# Nanobody variants against glycine cleavage system H protein

The target was bacterial glycine cleavage system H protein: MNIPQDLKYTQDHEWVRIEGDEATVGITDFAQGELGDIVYIEVETVGESLDKEAVFGTVEAVKTVSDLFLPLSGEIKVFNEELEDSPELVNDDPYDQGWIIKMKISDLSQIEALLTHEGYQAVIS

The starting nanobody, numbered sequentially rather than by an antibody scheme, was: QLQLVESGGGLVQAGGSMRLSCAASRNIIAYSMGWHRQAPGKQRELVAKITSVGTDYADSVKGRFTISRDNTKNTVYLQMNSLKVEDTAVYYCAAGMGGFEFIYWGQGTQVTVSS

All structures and binding effects described here were computed, not measured.

## Met97Leu, Phe102Met and Ile103Gly

The first variant combined Met97Leu, Phe102Met and Ile103Gly in CDR3, the binder's third recognition loop, and ranked worse than the starting design. The mutations exchanged a flexible side chain for a branched one, removed an aromatic ring and introduced a glycine, which tends to loosen a loop. Neither design could be placed reliably on the target, so contacts offered no explanation, and no single mutation could be blamed.

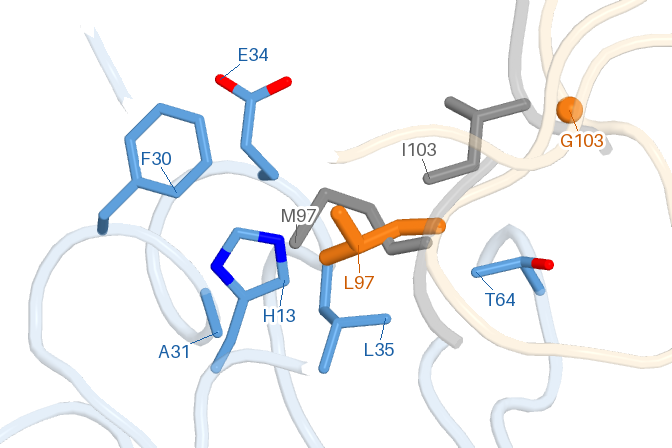
The binder's Met97Leu and Ile103Gly are shown with target His13, Glu34, Leu35 and Thr64, with old side chains in gray, new ones in orange and target residues in blue. The close-ups each come from a single predicted structure, whose polar contacts are dashed; the discussion ignores those that don't recur across predictions.

## Ala30Tyr

Predicted affinity fell with Ala30Tyr, in CDR1 of the starting design. A methyl group gave way to a large phenolic ring. The position may have lacked room for it, although the binding geometry was too uncertain to show a clash.

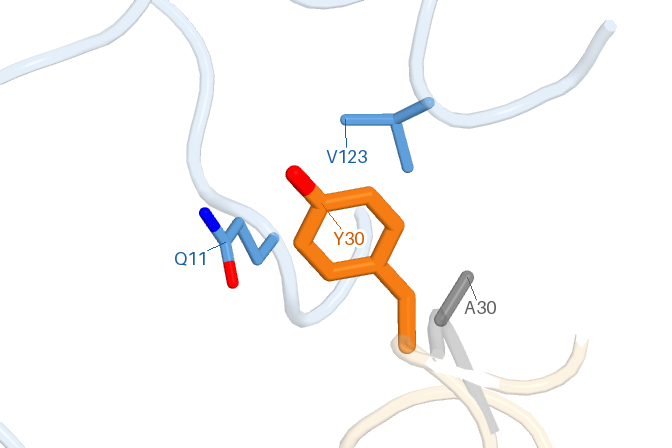
The binder's Ala30Tyr is shown with target Gln11 and Val123, the old binder superimposed on the new pose.

## Met97Thr

Met97Thr, in CDR3, was expected to hurt relative to the starting design. Threonine is shorter and more polar than methionine, so a loss of hydrophobic reach was a plausible cause. Neither design had a dependable model of the complex to confirm this.

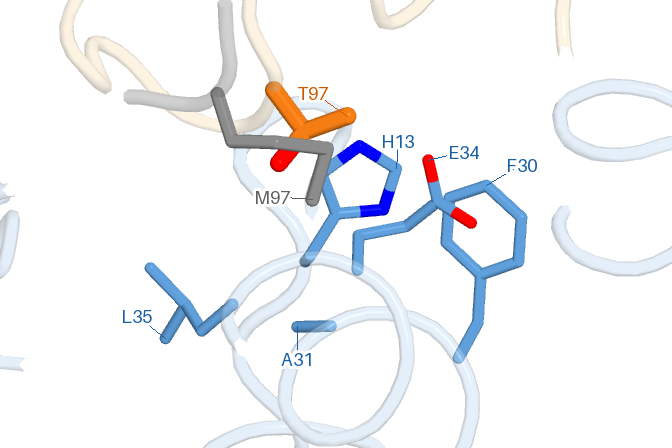
The binder's Met97Thr appears with target His13, Phe30, Ala31, Glu34 and Leu35.

## Ile103Val

The CDR3 mutation Ile103Val ranked worse than the starting design. Valine kept the branched, nonpolar character of isoleucine but was one carbon smaller. That carbon may have supplied useful packing, though the binding mode remained unresolved.

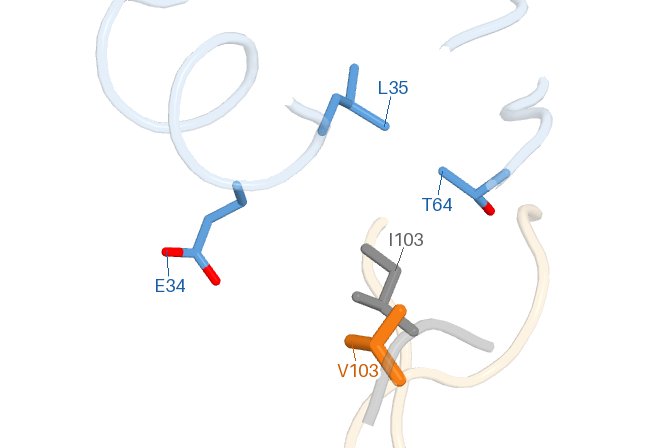
The binder's Ile103Val is drawn with target Glu34, Leu35 and Thr64.

## Ser52Thr

With Ser52Thr in CDR2, predicted affinity fell below that of the starting design. The hydroxyl was retained and a methyl group added beside it. Extra bulk near the backbone may have been unwelcome, but no trustworthy contacts were available to test the idea.

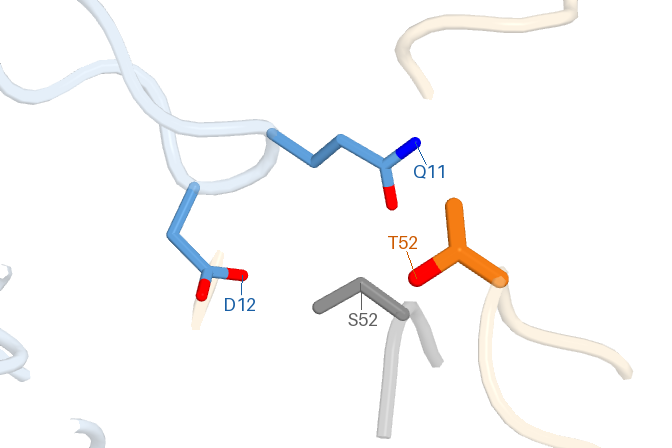
The binder's Ser52Thr is shown with target Gln11 and Asp12.

## Ala30Leu

Ala30Leu, in CDR1, ranked worse, leaving the starting design as the running best. The binder's placement was again uncertain. Since both an aliphatic and an aromatic replacement had lost to alanine, their size seemed a likelier problem than their particular chemistry.

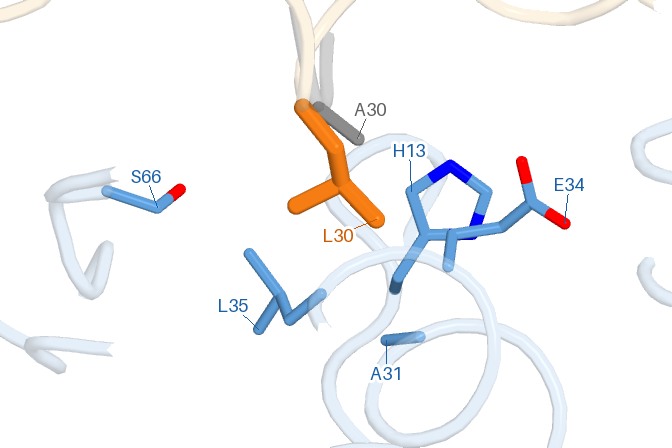
The binder's Ala30Leu appears with target His13, Ala31, Glu34, Leu35 and Ser66, the old binder superimposed on the new pose.

## Phe102Pro

Predicted affinity rose with Phe102Pro in CDR3, and this variant became the running best. Unlike the starting design, it took up a well-defined position on the target, yet Pro102 itself made no persistent contact there. The benefit was therefore probably indirect. Proline restricts the backbone and may have held CDR3 in a shape that presented neighboring side chains to the target, although removal of the bulky phenyl ring could also have mattered.

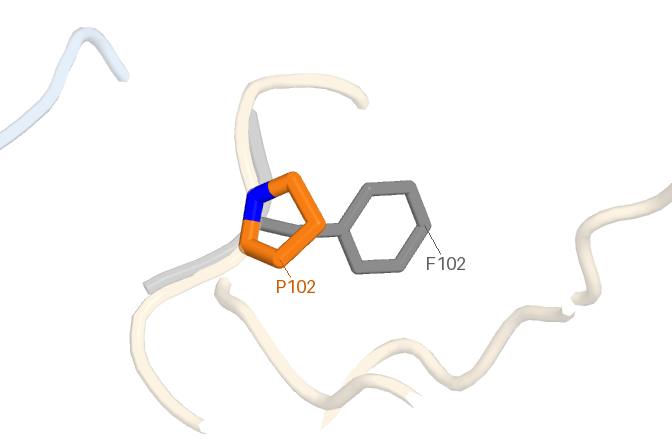
The binder's Phe102Pro is shown with no target residue near enough to be drawn.

## Tyr31Asn, Ser52Lys and Glu101Thr

Tyr31Asn in CDR1, Ser52Lys in CDR2 and Glu101Thr in CDR3, added together to the Pro102 design, ranked far worse. In the running best, binder Tyr31 had lain against target Glu34 and hydrogen-bonded to it. Binder Ser52 had formed a hydrogen bond with target Asp12, and the backbone of binder Glu101 another with target Thr64.

The variant no longer had a reliable binding mode. Disturbing contact residues in all three loops at once may have caused this, but the individual effects could not be separated.

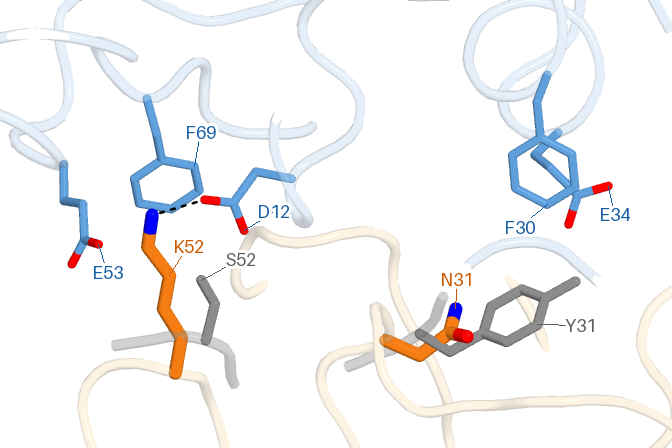
The binder's Ser52Lys and Tyr31Asn are drawn with target Asp12, Phe30, Glu34, Glu53 and Phe69.

## Val53Arg

Val53Arg, in CDR2, ranked far better than the running best and was carried forward with Pro102. The binder's valine had only grazed target Glu53. Arginine formed a salt bridge with target Asp12, donated a hydrogen bond to the backbone of target Glu53 and rested against target Phe69.

Arginine appeared to suit this patch in both length and charge. Its long side chain can cover an aromatic surface while delivering a positive group to a carboxylate, whereas valine is short and has no polar group to offer.

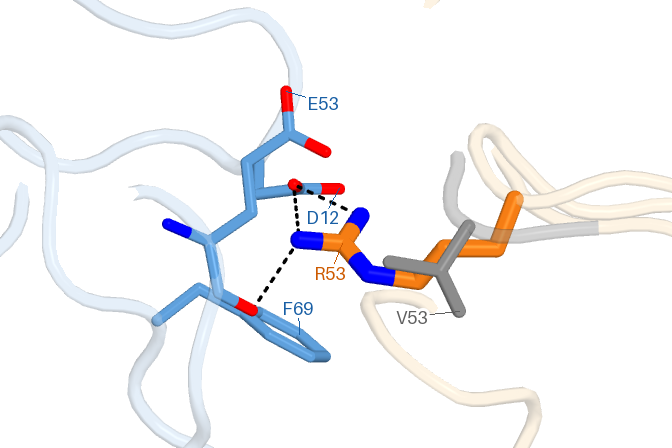
The binder's Val53Arg is shown with target Asp12, Glu53 and Phe69.

## Ala30Ser

Predicted affinity fell sharply when Ala30Ser was introduced into CDR1 of the new running best. Binder Ala30 had nestled against target Phe30, Val123 and Ile124, while its backbone hydrogen-bonded to target His13 and to the backbone of target Val123. Serine kept the His13 bond and the Val123 packing but lost the rest.

A hydroxyl was probably costly among these nonpolar side chains. Together with the tyrosine and leucine variants, this suggested that the site required a residue both small and nonpolar.

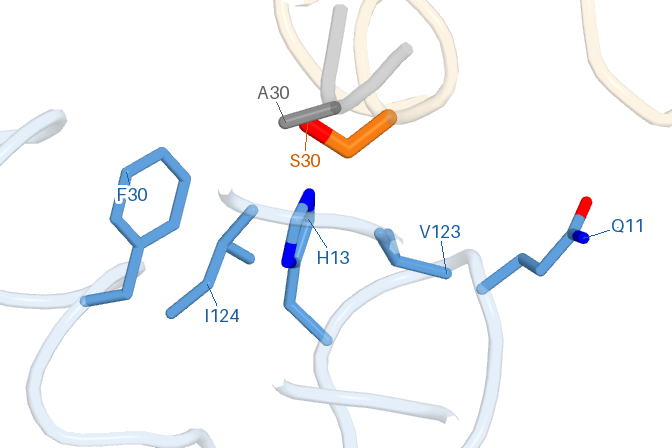
The binder's Ala30Ser appears with target Gln11, His13, Phe30, Val123 and Ile124.

## Met97Ser

Met97Ser, in CDR3, was expected to hurt greatly. In the running best, the methionine had packed against target His13 and the helical target residues Ala31, Glu34 and Leu35. With serine, the complex could no longer be modelled with confidence. As with threonine earlier, a short polar side chain presumably could not cover the surface that methionine had buried.

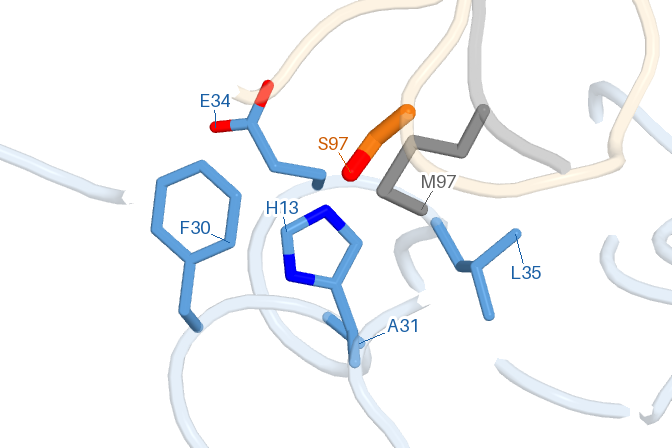
The binder's Met97Ser is drawn with target His13, Phe30, Ala31, Glu34 and Leu35.

## Arg26His

The CDR1 mutation Arg26His left predicted affinity about the same and was not kept. Binder Arg26 had formed a salt bridge with target Glu34, whereas histidine found no lasting partner. The bridge thus seemed to contribute little, as can happen when the attraction between two charges only just repays the cost of displacing their water.

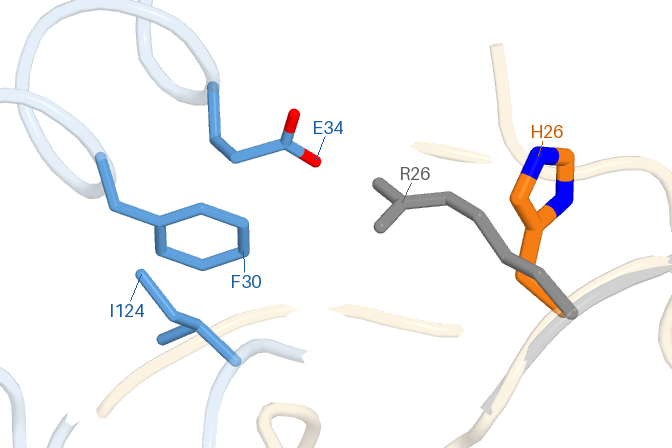
The binder's Arg26His is shown with target Phe30, Glu34 and Ile124.

## Ile29Glu

Ile29Glu, also in CDR1, ranked about level with the running best, which stayed unchanged. Glutamate leaned on target Val123 as isoleucine had, and binder Met97 gained a contact with target Phe30. The position was perhaps exposed enough for the carbon stem of a side chain to pack while a charged tip remained in water.

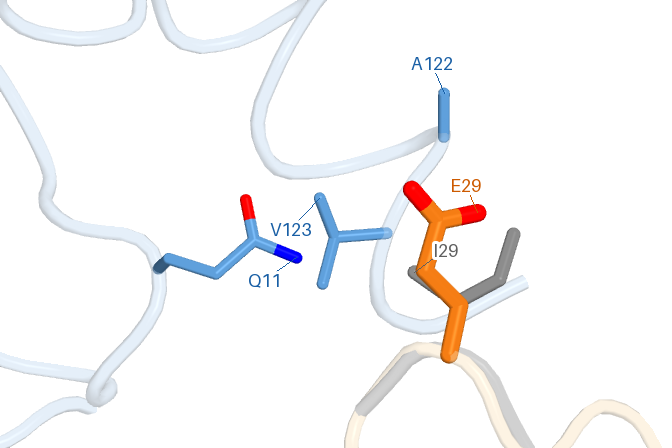
The binder's Ile29Glu appears with target Gln11, Ala122 and Val123.

## Ile29Arg, Tyr31Phe and Met97Leu

Ile29Arg and Tyr31Phe in CDR1, combined with Met97Leu in CDR3, ranked better, and all three entered the running best. Binder Arg29 preserved the packing on target Val123 and added hydrogen bonds to the backbone of target Ala122 and Ser125. Binder Phe31 gave up tyrosine's hydrogen bond to target Glu34 but still lay against that residue and now also met target Phe30. Binder Leu97 retained methionine's contacts with target His13, Ala31 and Leu35, though not with Glu34.

Elsewhere, binder Arg53 lost its hydrogen bond to the backbone of target Glu53. Binder Glu101 lost its backbone bond to target Thr64, gained packing on target Ser66 and came close to the like charge of target Asp67.

The new CDR1 interactions may have outweighed these costs, but no mutation could be credited alone. Met97Leu had also appeared in the first, lower-ranked combination, so leucine could only be called compatible with this interface.

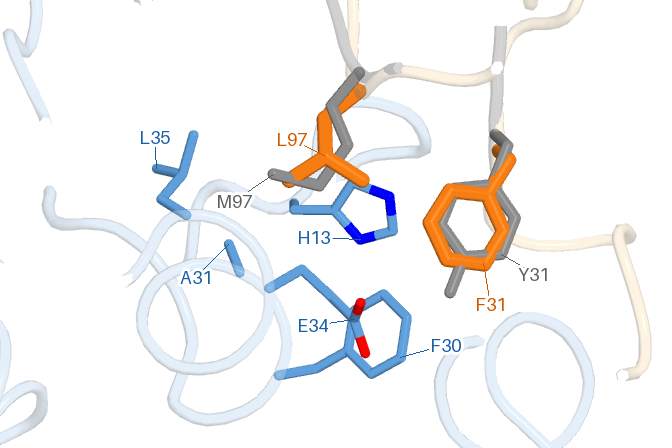
The binder's Met97Leu and Tyr31Phe are drawn with target His13, Phe30, Ala31, Glu34 and Leu35.

## Arg26His alongside Arg29, Phe31 and Leu97

Repeated on the updated running best, Arg26His ranked about the same and was not carried forward. The salt bridge to target Glu34 again disappeared without a stable histidine contact to replace it. The same result in two backgrounds strengthened the inference that this ion pair was dispensable.

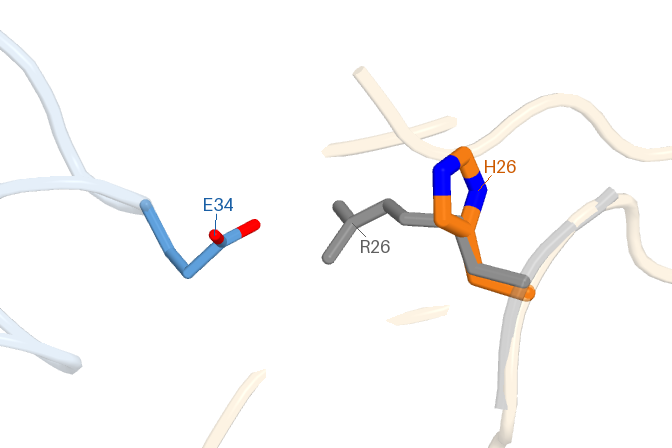
The binder's Arg26His is shown with target Glu34.

## Leu97Glu

With Leu97Glu in CDR3, predicted affinity fell steeply. Leucine had sat against target His13, Ala31 and Leu35, while the glutamate variant had no dependable placement. A carboxylate there would probably have been partly buried, and near the negative charge of target Glu34. Because glutamate is not short, the result suggested that the position needed nonpolar character as well as reach.

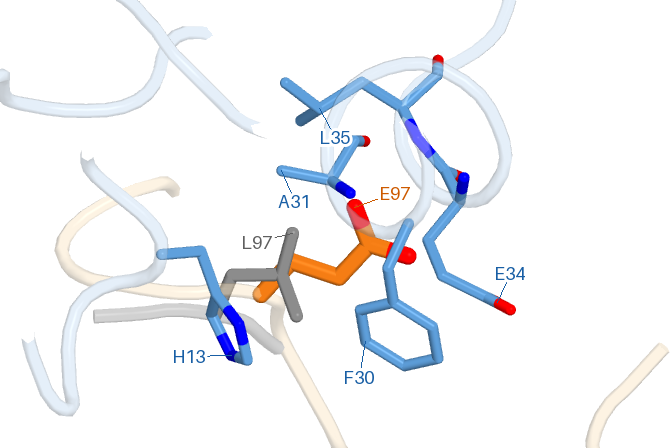
The binder's Leu97Glu appears with target His13, Phe30, Ala31, Glu34 and Leu35, the variant superimposed on the earlier design's pose.

## The design with Ile29Arg, Tyr31Phe, Val53Arg, Met97Leu and Phe102Pro

The best design overall carried these five mutations, ranked far better than the start and had a confidently predicted interface. Its sequence was: QLQLVESGGGLVQAGGSMRLSCAASRNIRAFSMGWHRQAPGKQRELVAKITSRGTDYADSVKGRFTISRDNTKNTVYLQMNSLKVEDTAVYYCAAGLGGFEPIYWGQGTQVTVSS

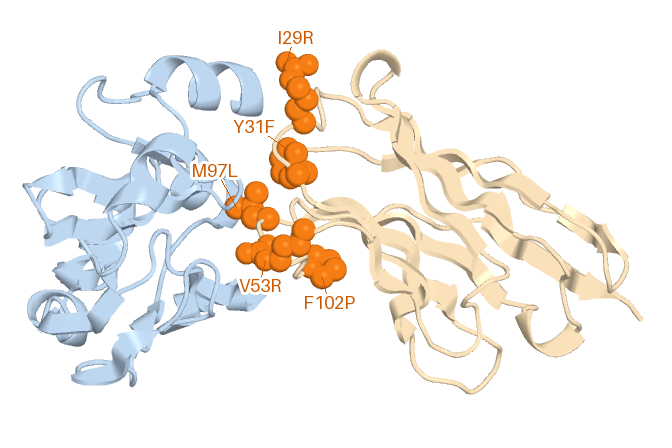
The whole final complex is shown with the target in pale blue, the binder in pale orange and the side chains that differ from the start as orange spheres.

## What the predictions favored

The predictions favored two nonpolar anchors on the binder. Position 30 called for alanine, fitted against target Phe30, Val123 and Ile124 and secured by backbone hydrogen bonds. Position 97 called for a larger hydrophobic side chain, leucine or methionine, against target His13, Ala31 and Leu35. Arginine at binder position 53, reaching target Asp12 and Phe69, gave the largest predicted gain of any single mutation, and proline at 102 helped, probably by shaping CDR3.

Binder Arg29, at the end of the target chain, and Phe31, against target Phe30 and Glu34, were favored as part of a combination. Binder Ser52 and Ile103, which in the final model touched target Gln11 and Glu34 respectively, were preferred to close analogues in the starting design. Binder Asn27 and Tyr104 hydrogen-bonded to the target but were never varied. Position 29 tolerated glutamate, and position 26 could give up its salt bridge.

The predictions argued against bulk or a hydroxyl at binder position 30, short polar or acidic residues at 97, shortening at 103, and the joint change to Asn31, Lys52 and Thr101.